The target was a lysozyme from Oscillospiraceae, possibly a single domain of it.

Target sequence: MDVLLENGDIVCGRDGTPVMIGGARELAQRAAIRLAVRRGSLPHDPSFGSELYRLPAAGGQAARDERALAYARRALAPLPQARVAAARSEWDAQNSRLAVRVTLDLGGEQAGLEVRI

Starting nanobody, numbered sequentially along the chain: QLQLVESGGGLVQPGGSLRLSCEASGFTFSTSNMGWYRQAPGKQRELVAFIYSSGSTKYADSVKGRFTISRDNAKNTVYLQMNSLRPEDTAIYYCAKVVQLYGEDVGVTIFYWGKGTPVTVSS

Computed backbone of the complex, before any changes:
Amino acid sequence: MDVLLENGDIVCGRDGTPVMIGGARELAQRAAIRLAVRRGSLPHDPSFGSELYRLPAAGGQAARDERALAYARRALAPLPQARVAAARSEWDAQNSRLAVRVTLDLGGEQAGLEVRI
Amino acid sequence: QLQLVESGGGLVQPGGSLRLSCEASGFTFSTSNMGWYRQAPGKQRELVAFIYSSGSTKYADSVKGRFTISRDNAKNTVYLQMNSLRPEDTAIYYCAKVVQLYGEDVGVTIFYWGKGTPVTVSS
Repeated sequence: MDVLLENGDIVCGRDGTPVMIGGARELAQRAAIRLAVRRGSLPHDPSFGSELYRLPAAGGQAARDERALAYARRALAPLPQARVAAARSEWDAQNSRLAVRVTLDLGGEQAGLEVRI
Repeated sequence: QLQLVESGGGLVQPGGSLRLSCEASGFTFSTSNMGWYRQAPGKQRELVAFIYSSGSTKYADSVKGRFTISRDNAKNTVYLQMNSLRPEDTAIYYCAKVVQLYGEDVGVTIFYWGKGTPVTVSS
């Protein structure tokens, strides 16, 4: 939960009070953090984060997309207002990275997330 | 509430031009990175043109020299001028606010999408 607070101190004002965002933007930001953090990497909250880093670069795209969807849904289960509607994956040969694109339904609004692994 | 409203799409003949507009509200536009994306039927959504808050731009290879992205911070509006249109440019065009976050091991990008404006290029 707190990994990005140490690096992204933009949520705290100059008086130490957090800068508040609400609604769909808050949900999208919270979801993005849970997808970006590797599951198990936080010693005090080992269930926080996602298993997206485990997706294979090789193999069939349909199977990889199905696994990406399952991993994204598991990672966002604690945020039920941020429903995962779809997941796609694409190998970026130029950067040797897998791009995982997740579509979120945020209570009638939609956001996209792209996570590069 | 964040809103992106696209307009300017329509039916046009090959070689024609269209100008798309995206009016933004509910966030600080002048510090935001914005993009135009498109999605043809049965295909994935792809970048067309991107404009940083600084005014720097990037384009997909397929549209370089034909499309121009621009912004007007006073009107909270991003534009896409599309010239020399081809049938391959037929798609729904989406405006996006694009937020890039960096994690320890993984970069992540958040896209806030507009509703889309359809563009059809046919003879």

All structures and outcomes here were predicted rather than measured, and real binding may differ.

The first mutant, L101K, scored far below the starting design. Leu101, in the binder's CDR3 loop, had only grazed the target's Ala32, yet with lysine there the nanobody could not be placed reliably. A charge may have been unwelcome beside this largely nonpolar patch.

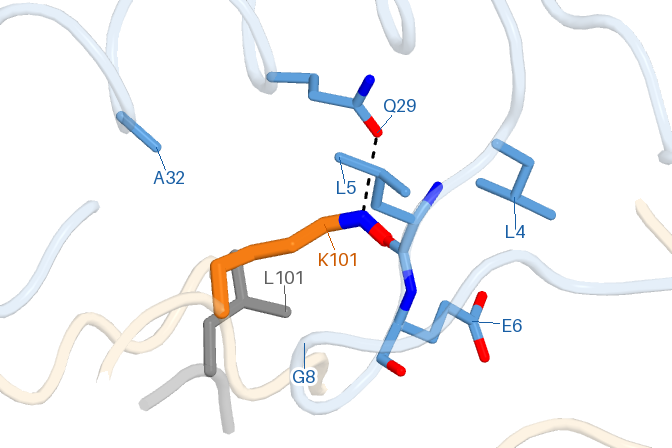
L101K is shown near the target's Leu5, Gln29 and Ala32, with the old side chain gray, the new one orange and target residues blue. Dashes in these pictures mark polar contacts in a single prediction; some don't hold up in repeat predictions, and the text doesn't count them.

V108I and F111P, made together, came out far behind the start, with no dependable pose. The binder's Val108 had rested against the target's Ala32, Ala36 and Val115, and its Phe111 had shared a backbone hydrogen bond with the target's Gly112. Proline lacks an amide hydrogen and probably disrupted that strand pairing, although the two changes were not separated.

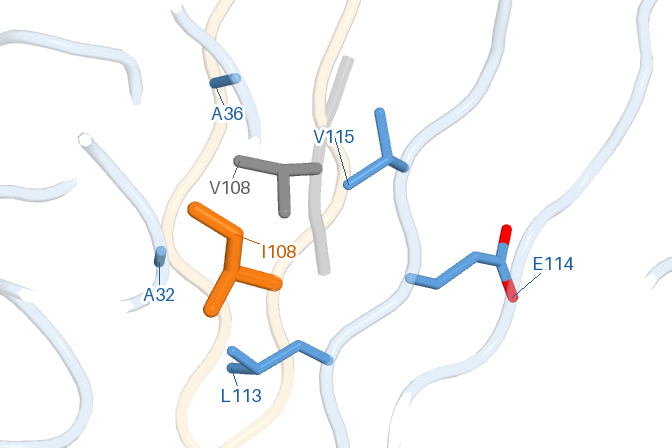
V108I is shown beside the target's Ala32, Ala36 and Val115.

D105P was predicted to strengthen binding, and this mutant became the incumbent. Where aspartate had just brushed the target's Arg97, Pro105 hydrogen-bonded to it through the backbone. Elsewhere in CDR3, Leu101 gained backbone bonds with the target's Asn7 and Gly8 and packing against its Gln29, suggesting that proline had shifted the shape of the loop.

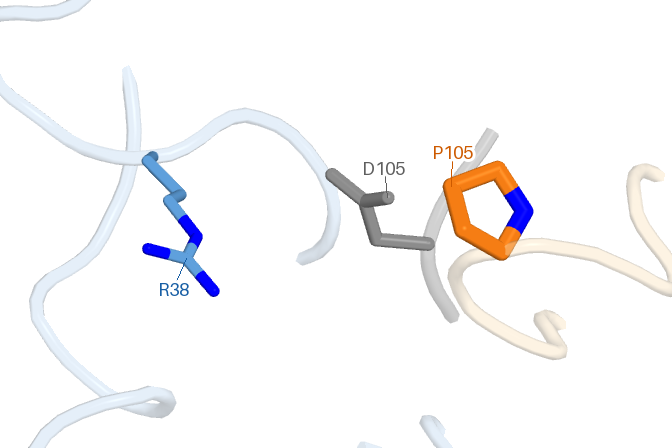
D105P is shown with the target's Arg38.

Adding Q100D and F111R gave a mutant that scored above the incumbent, and both changes were carried forward. Position 100 kept its backbone bond with the target's Asn7. Arg111 kept the bond with the target's Gly112 and added a salt bridge to its Glu114, which may have outweighed repulsion from its nearby Arg101. The binder's Thr109 also gained a hydrogen bond to target Arg116, and framework Trp113 settled against target Gln110, while the binder's Val108 eased off target Ala32. This comparison could not divide the credit between the changes.

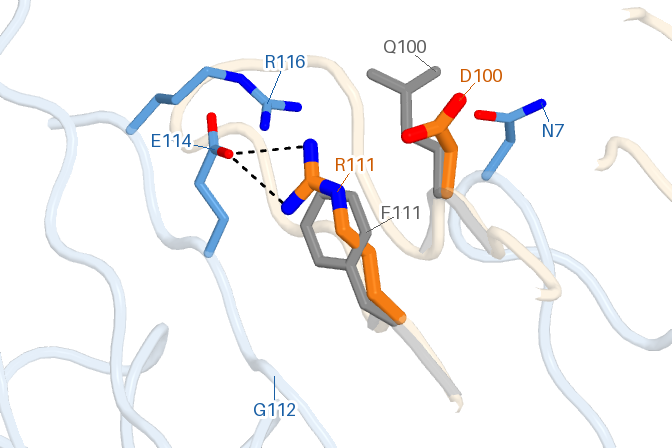
Q100D and F111R are shown with the target's Asn7, Gly112, Glu114 and Arg116.

G107T fell far behind the new incumbent in the prediction. Threonine preserved glycine's backbone bond with the target's Arg116, packed against that residue and hydrogen-bonded to the target's Arg97, though the binder's Thr109 lost its bond to Arg116. The contacts did not account for so large a drop. Perhaps the loop needed a backbone conformation that glycine adopts more easily than a beta-branched residue.

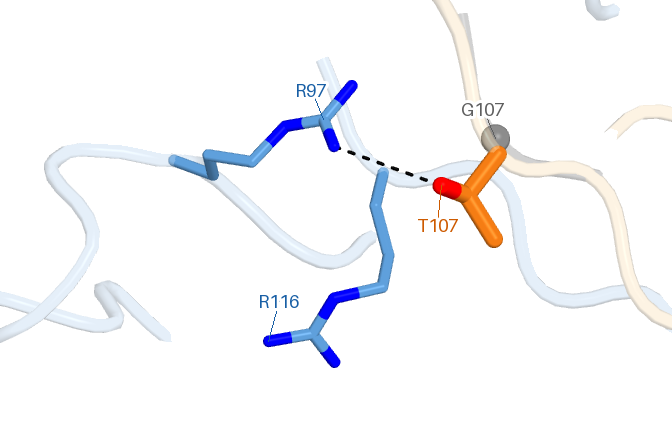
G107T is shown near the target's Arg97 and Arg116.

V99P was predicted to weaken binding greatly, and yielded no trustworthy model of the complex. The binder's Val99 had made no consistent contact with the target, so the damage was probably indirect. Proline may have distorted the backbone leading into Asp100 and Leu101, which both bonded to the target's loop.

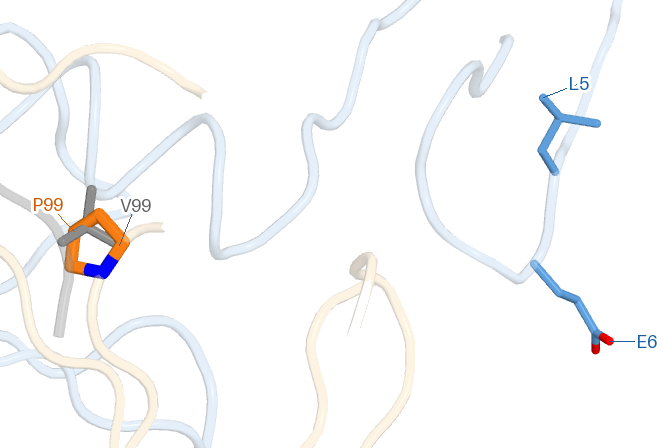
V99P is shown with the target's Leu5 and Glu6.

The D100I mutant scored below the incumbent. The backbone bond with the target's Asn7 survived, and the binder's Tyr112 gained packing on target Ala111, but its Thr109 and Trp113 lost their contacts with target Arg116 and Gln110, respectively. Aspartate's charge may have suited a site near Arg116, although no salt bridge was seen.

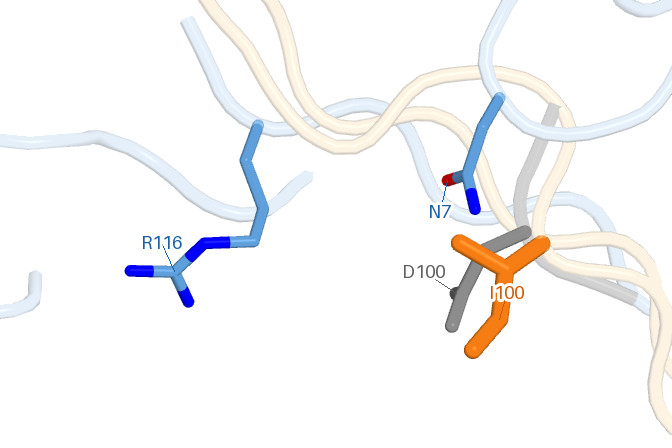
D100I is shown beside the target's Asn7 and Arg116.

D100S also came out behind. Serine lost the backbone bond and only skimmed the target's Glu6 and Asn7. With both a hydrophobic and a small polar replacement trailing aspartate, polarity alone seemed insufficient, and the binder kept Asp100.

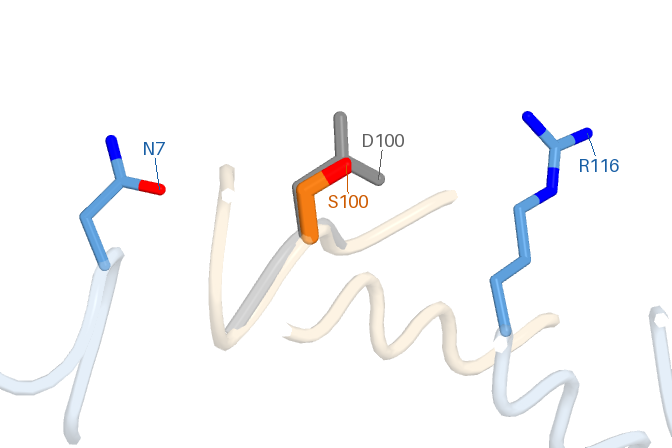
D100S is shown beside the target's Asn7 and Arg116.

Together, G107A and I110L scored far below the incumbent. Ala107 retained the backbone bond with the target's Arg116 and added packing against it. Leu110 met the same target residues as isoleucine had: Ala28, Gln29 and Ala32 on the helix and Leu113 on the strand. Losing glycine was a plausible cause given G107T, but a poorer fit of leucine between helix and strand could not be excluded.

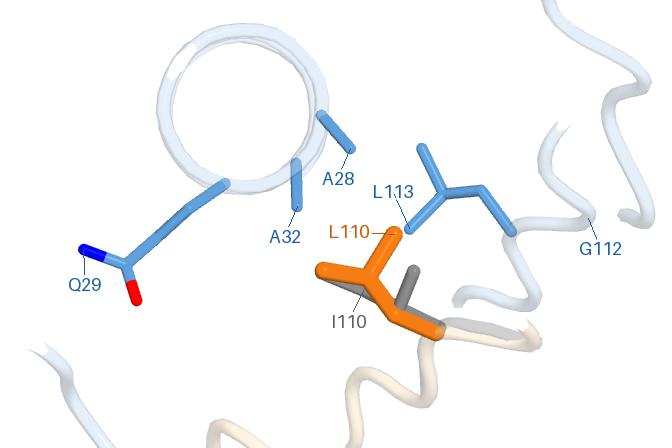
I110L is shown among the target's Ala28, Gln29, Ala32 and Leu113.

With L101D, predicted binding weakened sharply. The backbone bonds with the target's Asn7 and Gly8 remained, but leucine's packing against its Leu5 and Gln29 disappeared. Both a positive and a negative residue had now fared badly here, which pointed to a need for a hydrophobic side chain in addition to the backbone pairing.

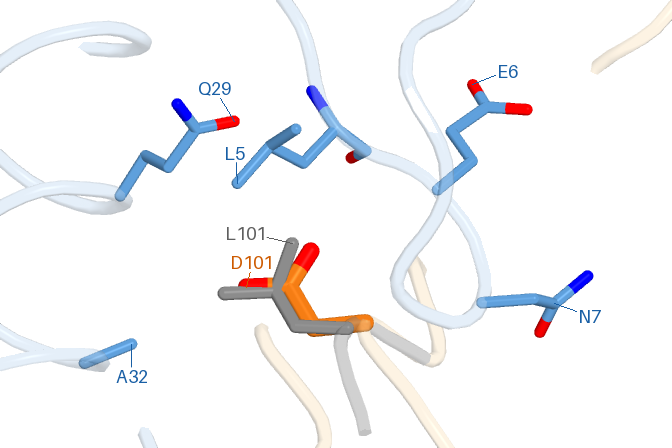
L101D is shown with the target's Leu5, Asn7 and Gln29.

G107R came out behind the incumbent, though by less than G107T had. Arginine kept the backbone bond with the target's Arg116 and lay against that residue, while the binder's Thr109 again lost its bond to it. The extra packing apparently did not repay whatever flexibility or room glycine had provided.

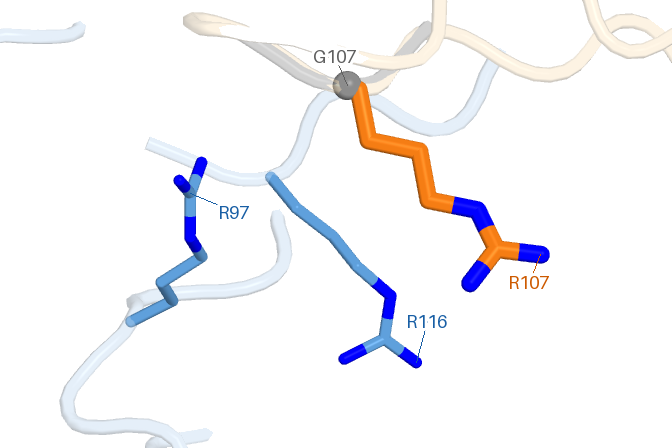
G107R is shown near the target's Arg97 and Arg116.

The prediction put V108E far behind, and no reliable arrangement of the two proteins emerged. In the incumbent, Val108 had made only light contact with the target's Ala32, Ala36, Glu114 and Arg116. Glutamate would have brought a charge against two alanines and close to another carboxylate, a likely reason for the loss.

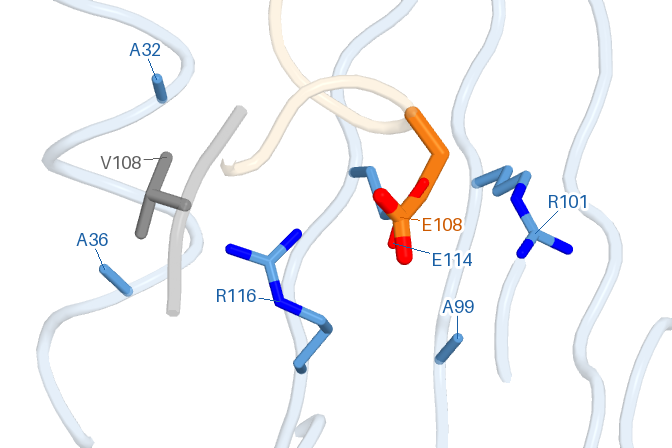
V108E is laid onto the earlier design's pose, near the target's Ala32, Ala36, Glu114 and Arg116.

R111H scored far below the incumbent. Histidine held the backbone bond with the target's Gly112 and packed there much as phenylalanine had, but the salt bridge to target Glu114 was gone, as was the contact of the binder's Trp113 with target Gln110. Neither relief from the target's like-charged Arg101 nor closer packing by the binder's Val108 compensated, suggesting that the salt bridge mattered.

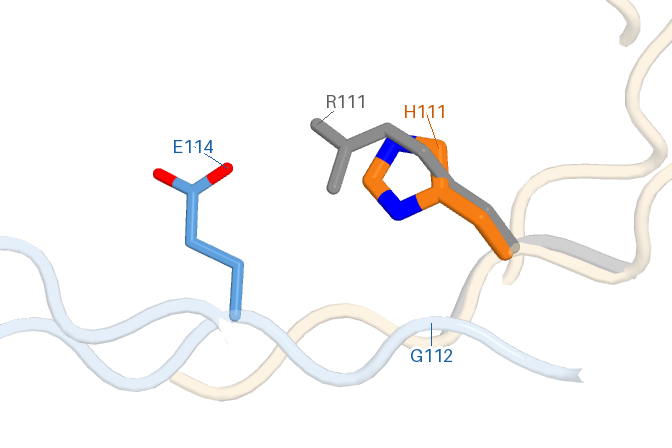
R111H is shown with the target's Gly112 and Glu114.

P105D, which restored the starting residue, came out far ahead and became the incumbent. Asp105 kept the backbone hydrogen bond to the target's Arg97, and neighboring Val106 added another. The binder's Val99 and Val108 gained packing on target Glu6 and Ala32, respectively. Its Thr109 lost the bond to target Arg116, so that loss was unlikely to explain the earlier setbacks by itself. Proline had been preferred before Asp100 and Arg111 were present, and the reversal suggested that the best residue here depended on the rest of the loop.

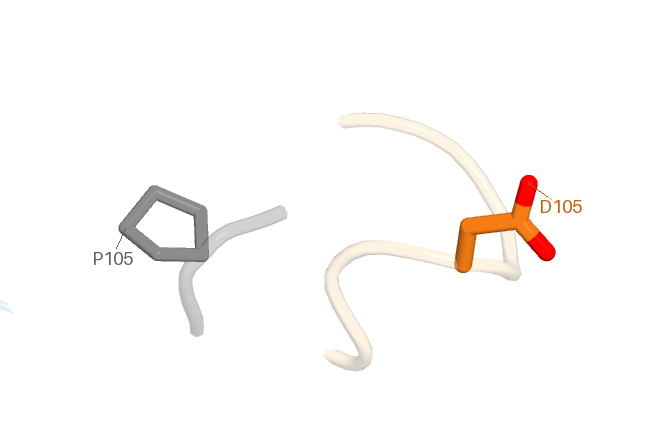
P105D is shown with the old binder laid onto the new pose and no target residue close enough to draw.

The combination of L101V and V108S was predicted to weaken binding greatly. Val101 kept the backbone bonds and the contact with the target's Leu5 but no longer packed against its Gln29. Ser108 traded packing on the target's Ala32 and Ala36 for a hydrogen bond to the Ala32 backbone. The binder's Tyr102 gained contacts with the target helix, while its Gln44 and Trp113 came away from target Arg88 and Gln110. Reduced hydrophobic contact at either changed position could have been responsible.

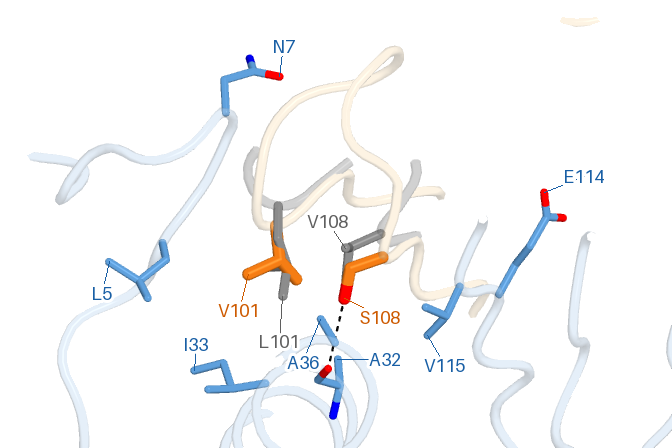
L101V and V108S are shown with the target's Leu5, Asn7, Ala32 and Ala36.

T109M scored below the incumbent. Methionine kept the backbone bond with the target's Glu114 and added packing against it, so the contacts offered no clear explanation. Threonine's preference for strand conformations may have been worth more than the added surface.

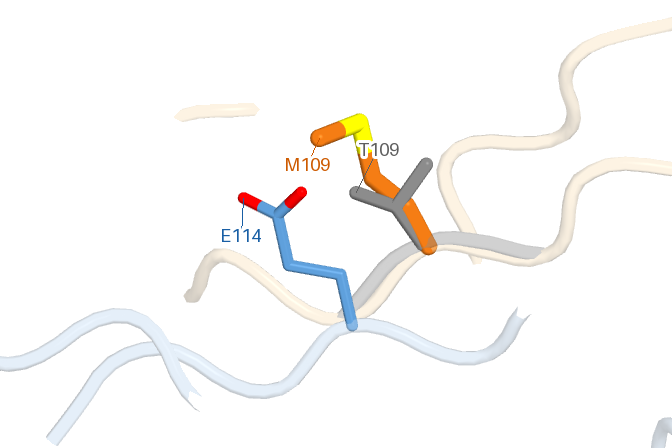
T109M is shown beside the target's Glu114.

The best design overall was the one left by P105D. It differed from the start only by Q100D and F111R, scored far above it and had a confidently predicted interface.

Final nanobody: QLQLVESGGGLVQPGGSLRLSCEASGFTFSTSNMGWYRQAPGKQRELVAFIYSSGSTKYADSVKGRFTISRDNAKNTVYLQMNSLRPEDTAIYYCAKVVDLYGEDVGVTIRYWGKGTPVTVSS

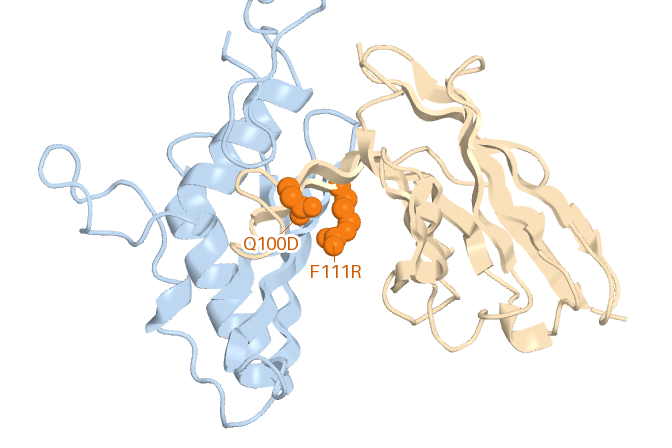
The final complex is shown with the target pale blue, the binder pale orange and the side chains changed by Q100D and F111R as orange spheres.

The predictions favored a CDR3 that paired its backbone with two parts of the target. The binder's Gly107, Thr109 and Arg111 ran along the target strand at Arg116, Glu114 and Gly112, while its Asp100 and Leu101 held the target loop at Asn7 and Gly8. Within that arrangement they preferred glycine at 107, threonine at 109, aspartate at 100 and an arginine at 111 that could reach the target's Glu114. With Asp100 and Arg111 in place, aspartate was much preferred to proline at 105.

Hydrophobic side chains were favored toward the target helix: the binder's Leu101 against Gln29 and nearby Leu5, its Val108 against Ala32 and Ala36, and its Ile110 between the helix and Leu113. The binder's Tyr112 also lay on the helix, though it was never varied. The predictions argued against charge at binder positions 101 and 108, shrinking both together, adding a side chain at 107, and proline at 99 or probably 111. Extra contacts alone were a poor guide, since several mutants gained them and still came out behind.